Client: Which surface of the target does this binder cover?

Consultant: It covers a helical stretch of a DUF1566 domain-containing protein from Chlorobiaceae, along with neighboring loops and a little strand. Every structure and binding effect here is computed rather than measured.

Client: These are the sequences.

Target: MVTVSSLSIAATPKIGDSYNGGVVFYVDGTGQHGLIAAKDDMTGSSGKAEGFFNWYGAKVAANTFVDGYSDWFLPNKEQLNQIYIHRGVLGGIVTTYYWSSSESDAGKAWAQDFSNGQQLDGNKTNTSRVRPIRSF

Starting binder, an 80-residue minibinder: LTREEKIKKLLKKEKRLVKEEEKYVEIVEKSSSREIKRKYKRKVFEVEEEFDKSDRKFRRENPEIPLSELQRMLVEKLRQ

Taking the best design so far as the baseline, what does E49→D in the binder do to binding strength?

Consultant: Predicted strength falls sharply. E49, on the binder's second helix, only grazes target S46, and the shorter aspartate leaves no reliable pose. So faint a contact doesn't explain the loss.

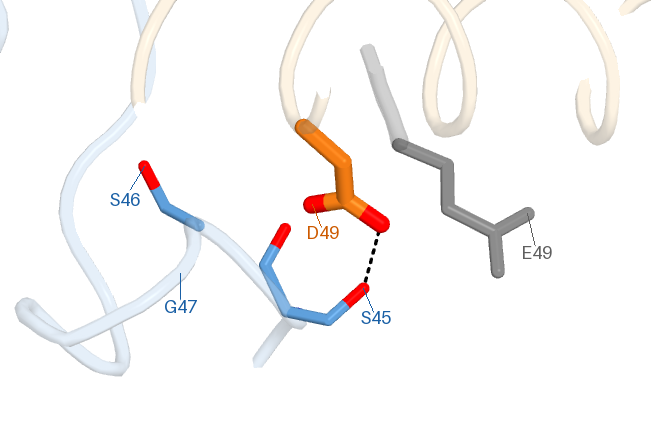
E49→D near target S45, S46 and G47, with the old side chain gray, the new one orange and target residues blue. Dashes in these pictures mark polar contacts in a single prediction; the text follows the consensus of the predictions, so the two can differ.

Client: Does E29→H help or hurt?

Consultant: It is predicted to hurt badly. E29, on the first helix, forms a salt bridge with target K59. Histidine lacks the negative charge, which may be why the variant finds no convincing placement.

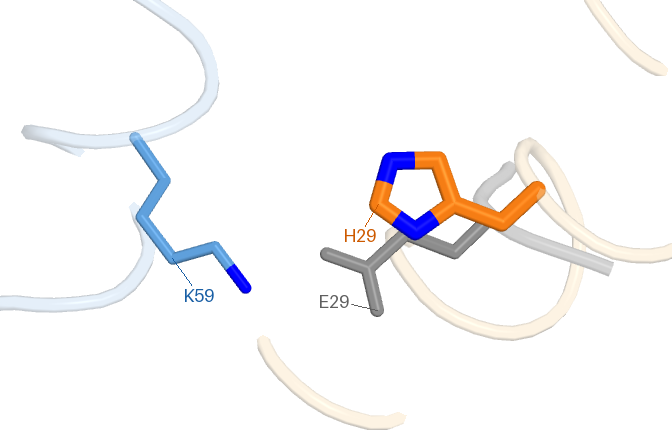
E29→H beside target K59, laid onto the earlier design's pose.

Client: Does E14→N + F51→I + R56→H give the target a stronger partner?

Consultant: No, a far weaker one in the model. Binder F51 rests on target N54 and T127, while binder E14 and R56 merely brush target T125 and K48, respectively. The pose becomes uncertain, and the blame can't be divided among the replacements.

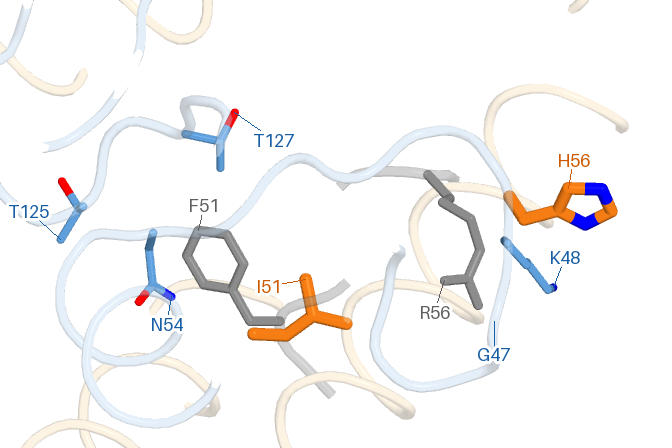
F51→I and R56→H with target G47, K48, N54, T125 and T127.

Client: What is the impact of F51→Q alone?

Consultant: Computed binding drops steeply. Glutamine gives no dependable pose, so the flat ring probably lies against target N54 and T127 in a way a flexible chain cannot.

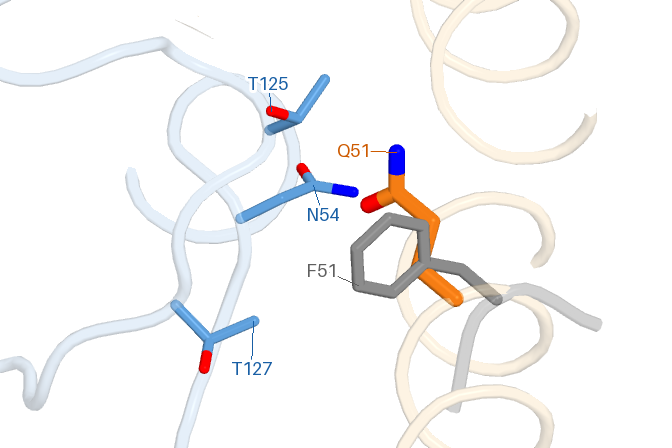
F51→Q near target N54, T125 and T127, laid onto the earlier design's pose.

Client: Is F45→L + L67→F + L74→M a help or a hindrance?

Consultant: A serious hindrance, by prediction. Binder F45 covers target V60, A61 and T64. On the third helix, L67 meets target F52, and L74 skims target N123 and N126. All stay hydrophobic, yet no firm pose emerges, suggesting that shape matters somewhere among them.

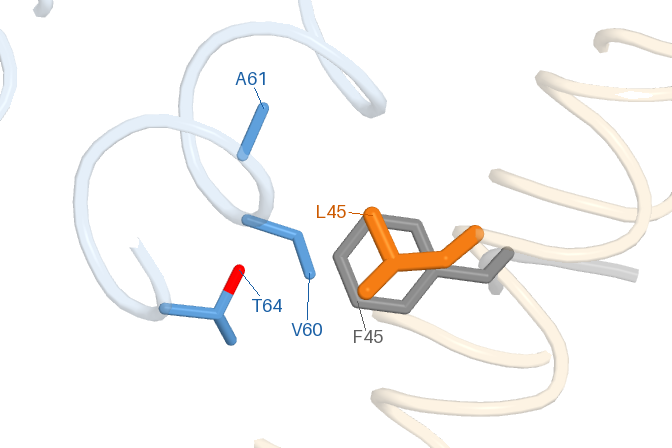
F45→L with target V60, A61 and T64.

Client: Would I36→E + F45→Y + E48→F make a stronger partner?

Consultant: Yes, a stronger one is predicted. Binder E48 hydrogen-bonds to target N54 and the backbone of G57; F48 instead lays its ring against target F53, N54 and G57. Y45 keeps only target A61, and position 36 makes no steady contact either way. The pose shifts, settling binder R56 against target K48. Covering the surface around a glycine with a ring may outweigh the lost hydrogen bonds, though no replacement is isolated. All three enter the baseline.

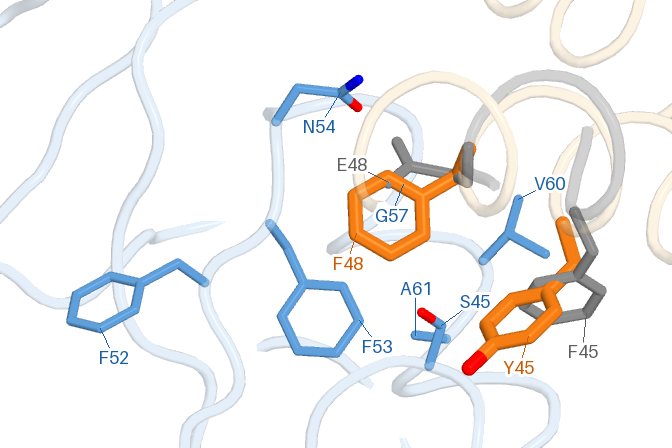
E48→F and F45→Y with target S45, F52, F53, N54, G57, V60 and A61.

Client: How does E29→Q affect binding strength?

Consultant: The modelled strength decreases greatly, and the placement is unresolved. Glutamine is about glutamate's size but neutral, which points to charge as what target K59 needs.

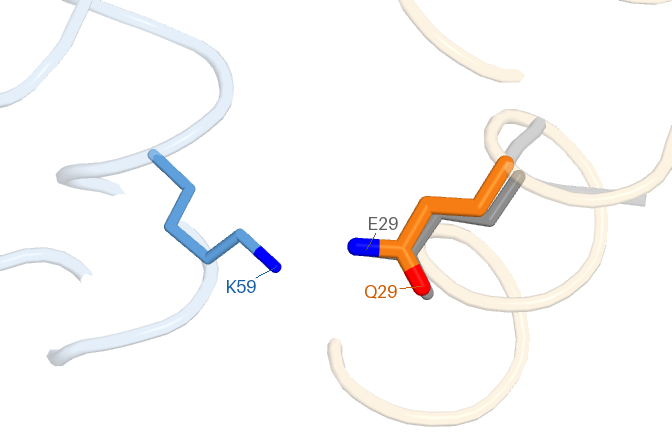
E29→Q beside target K59, laid onto the earlier design's pose.

Client: Does V44→G + E76→D + R79→E help or hurt?

Consultant: It hurts heavily in the predictions, leaving no trustworthy pose. Binder V44 sits against target V60, E76 has no lasting contact, and R79 just reaches target Y97 and Q118. Glycine removes a hydrophobic contact and can loosen a helix, but the charge reversal could also contribute.

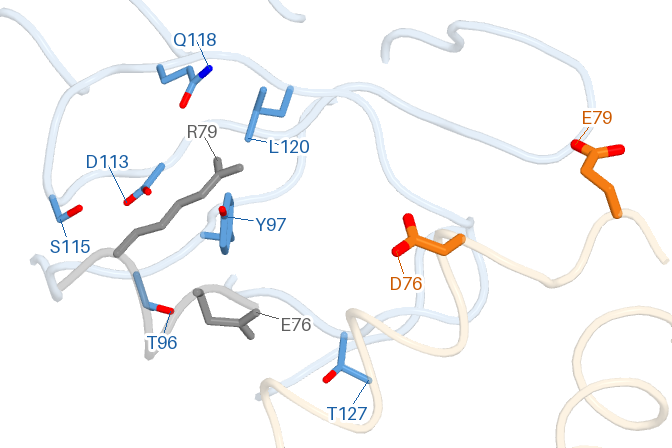
R79→E and E76→D near target T96, Y97, D113, S115, Q118, L120 and T127, laid onto the earlier design's pose.

Client: Does the target get a stronger partner from E29→R?

Consultant: No, the predicted partner is much weaker, with no settled position. Arginine puts a positive charge where the salt bridge to target K59 was. Like histidine and glutamine, it cannot supply the acid.

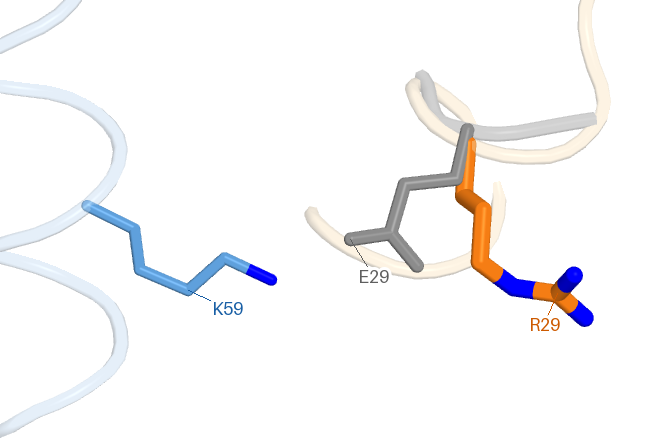
E29→R beside target K59, laid onto the earlier design's pose.

Client: What effect does L74→F have?

Consultant: Predicted binding strength increases. In the baseline, binder L74 leans on target L120. Phenylalanine keeps that contact and reaches target Y97, W99, A111, D121, G122 and N126. The larger ring appears to fill a partly aromatic patch, and it joins the baseline.

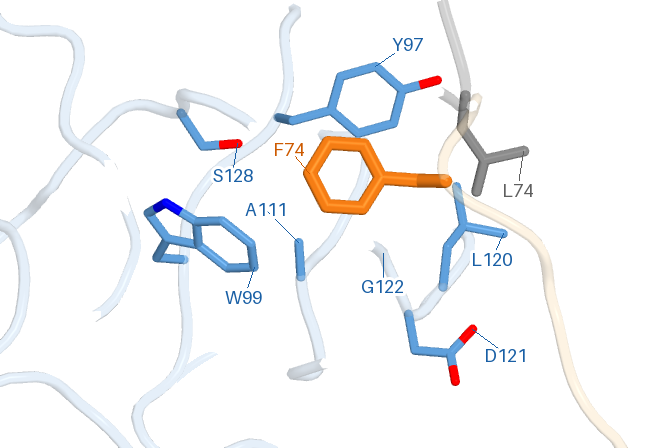
L74→F among target Y97, W99, A111, L120, D121, G122 and S128.

Client: And Q71→N, help or hurt?

Consultant: It is expected to hurt a great deal. Binder Q71 lies on target N126 and hydrogen-bonds to target T127, including its backbone. The pose moves, and N71 ends up by target N63 and T64. Binder V18, E21 and K41 lose their links to target N54, G57 and N63, respectively. The shorter amide may be unable to reach the loop.

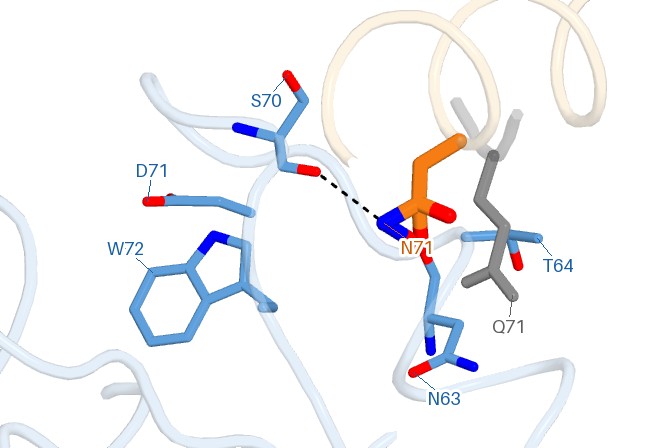
Q71→N with target N63, T64, S70, D71 and W72, the old binder laid onto the new pose.

Client: Is E21→M + D52→S a stronger partner than the baseline?

Consultant: Yes, stronger as computed. Binder M21 retains the packing on target Y56 but gives up E21's hydrogen bonds to target N54 and G57. Binder S52 drops D52's bond to target S45. As the pose shifts, binder V25 gains target K59 and V60, and V28 gains V60. Meanwhile V18 leaves target N54 and T125, and E22 loses its hydrogen bond to target Y56. Hydrophobic packing along the target helix seems to repay those losses. The pair is carried forward, with the credit unassigned.

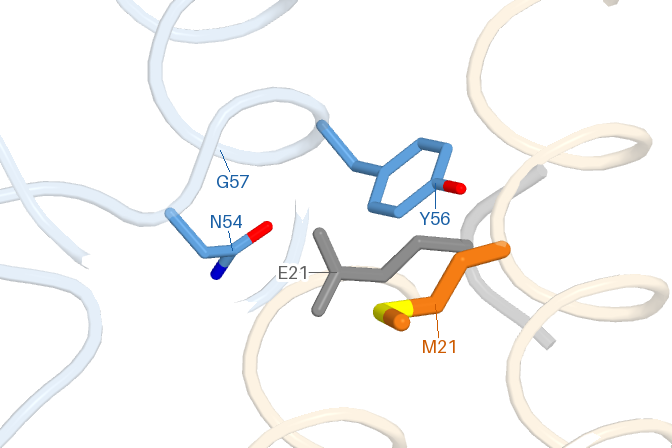
E21→M with target N54, Y56 and G57.

Client: What happens to binding strength with V44→Q?

Consultant: It declines sharply in the model. Binder V44 now nestles against target Y56 and V60, and glutamine yields no credible pose. Like glycine, it presumably fails to provide a compact nonpolar contact.

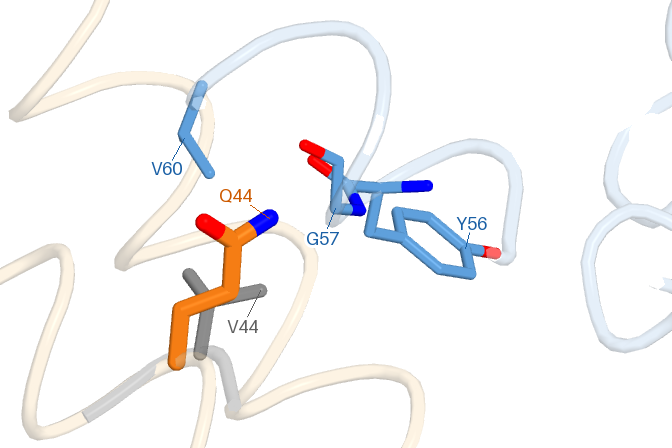
V44→Q near target Y56, G57 and V60, laid onto the earlier design's pose.

Client: Does Y45→F + F48→E + K77→R help or hurt?

Consultant: The prediction is that it hurts severely. Binder Y45 leaves target S46, F53 and G57, as F45 returns to V60, A61 and T64. Binder F48's packing on target S46, N54 and T125 gives way to a glutamate bonded to N54 and resting on G57. Position 77 stays out of steady contact. The shifted pose restores some earlier first-helix contacts but loses those V25 and V28 had gained. This supports Y45 and F48 together, without separating them.

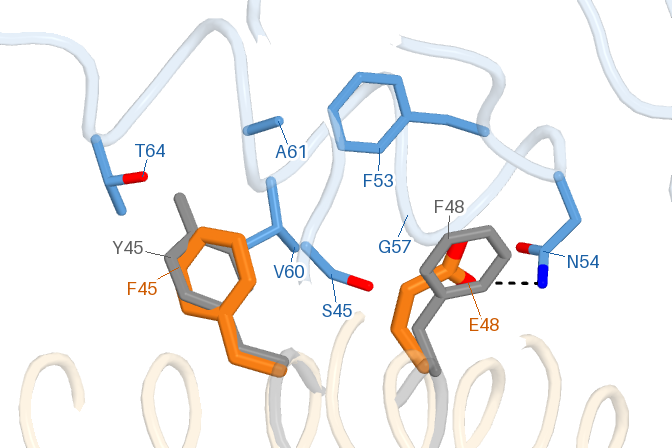
F48→E and Y45→F with target S45, F53, N54, G57, V60, A61 and T64, the old binder laid onto the new pose.

Client: Would V18→I + R34→M + F51→H give a stronger partner?

Consultant: No, a roughly equivalent one by prediction, so the baseline stands. Binder I18 still meets target Y56, and H51 still meets target T125, perhaps because histidine preserves a flat ring. M34 rests on target T64, whereas R34 hardly reaches target V66, and binder L78 picks up target A106. The added contacts bring no clear net gain.

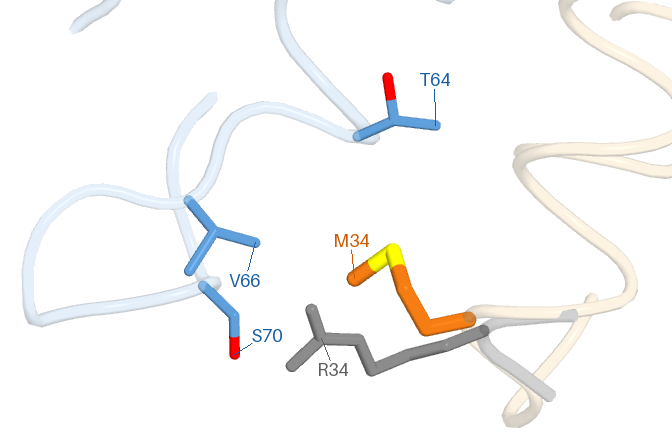
R34→M with target T64, V66 and S70.

Client: What is the impact of F74→Y?

Consultant: Expected binding strength decreases greatly. In the current pose, binder F74 only skims target N123 and T125, and tyrosine skims T125 alone. The added hydroxyl may be poorly accommodated, but these light contacts don't account for the drop.

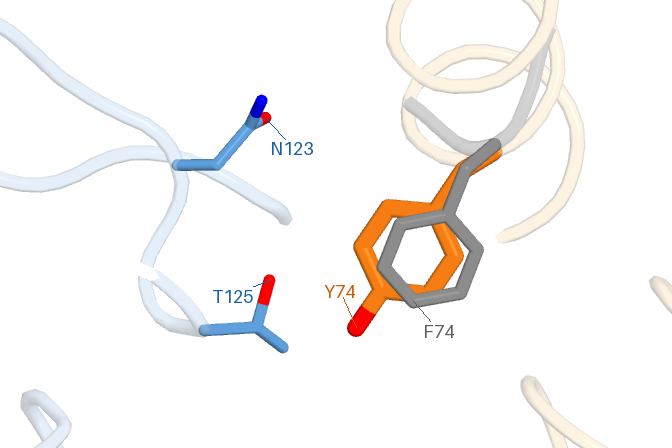
F74→Y near target N123 and T125.

Client: Does M21→F + V75→A help or hurt?

Consultant: It hurts substantially in the model, and the placement is left in doubt. Binder M21 lies on target Y56, and V75 on target K108. A rigid ring might crowd Y56, or alanine might fall short of K108; this variant can't tell which.

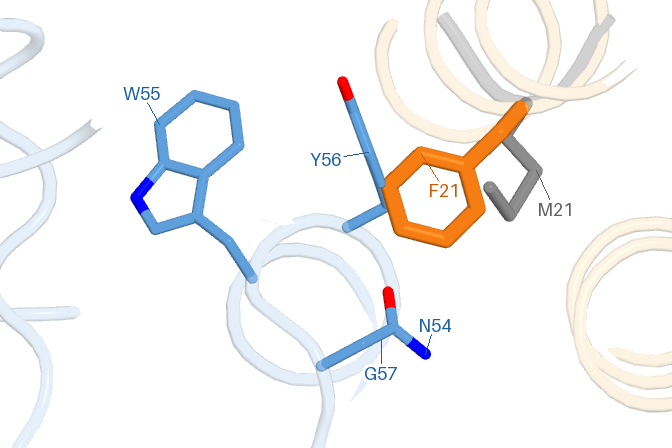
M21→F near target N54, W55, Y56 and G57, laid onto the earlier design's pose.

Client: Which design comes out best?

Consultant: The one carrying E21→M + I36→E + F45→Y + E48→F + D52→S + L74→F. Its predicted binding is far better than the start's, with a confidently modelled interface.

Final binder: LTREEKIKKLLKKEKRLVKEMEKYVEIVEKSSSREEKRKYKRKVYEVFEEFSKSDRKFRRENPEIPLSELQRMFVEKLRQ

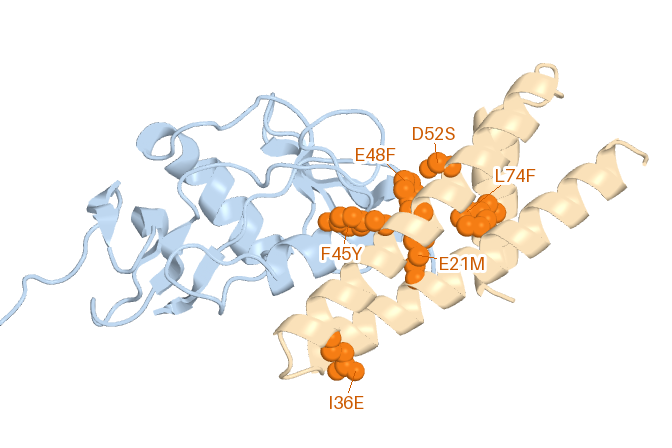
The final complex, target pale blue and binder pale orange, with side chains that differ from the start as orange spheres.

Client: So what does this target want from a binder?

Consultant: The predictions favor nonpolar cover for target Y56 and V60, supplied by binder V18, M21, V25, V28 and V44, with glutamate at 29 pairing with target K59. They favor rings at binder 45, 48 and 51, over the loops around target S46, F53, N54 and T125. At the edges, binder K37 hydrogen-bonds to target N63, V75 rests on target K108, and R79 pairs with target D105, though none is varied alone.

They also favor keeping E49, Q71 and F74, although the final contacts don't show why. They argue against losing the negative charge at 29, putting glutamine at 44 or 51, shortening 49 or 71, and adding a hydroxyl to the ring at 74.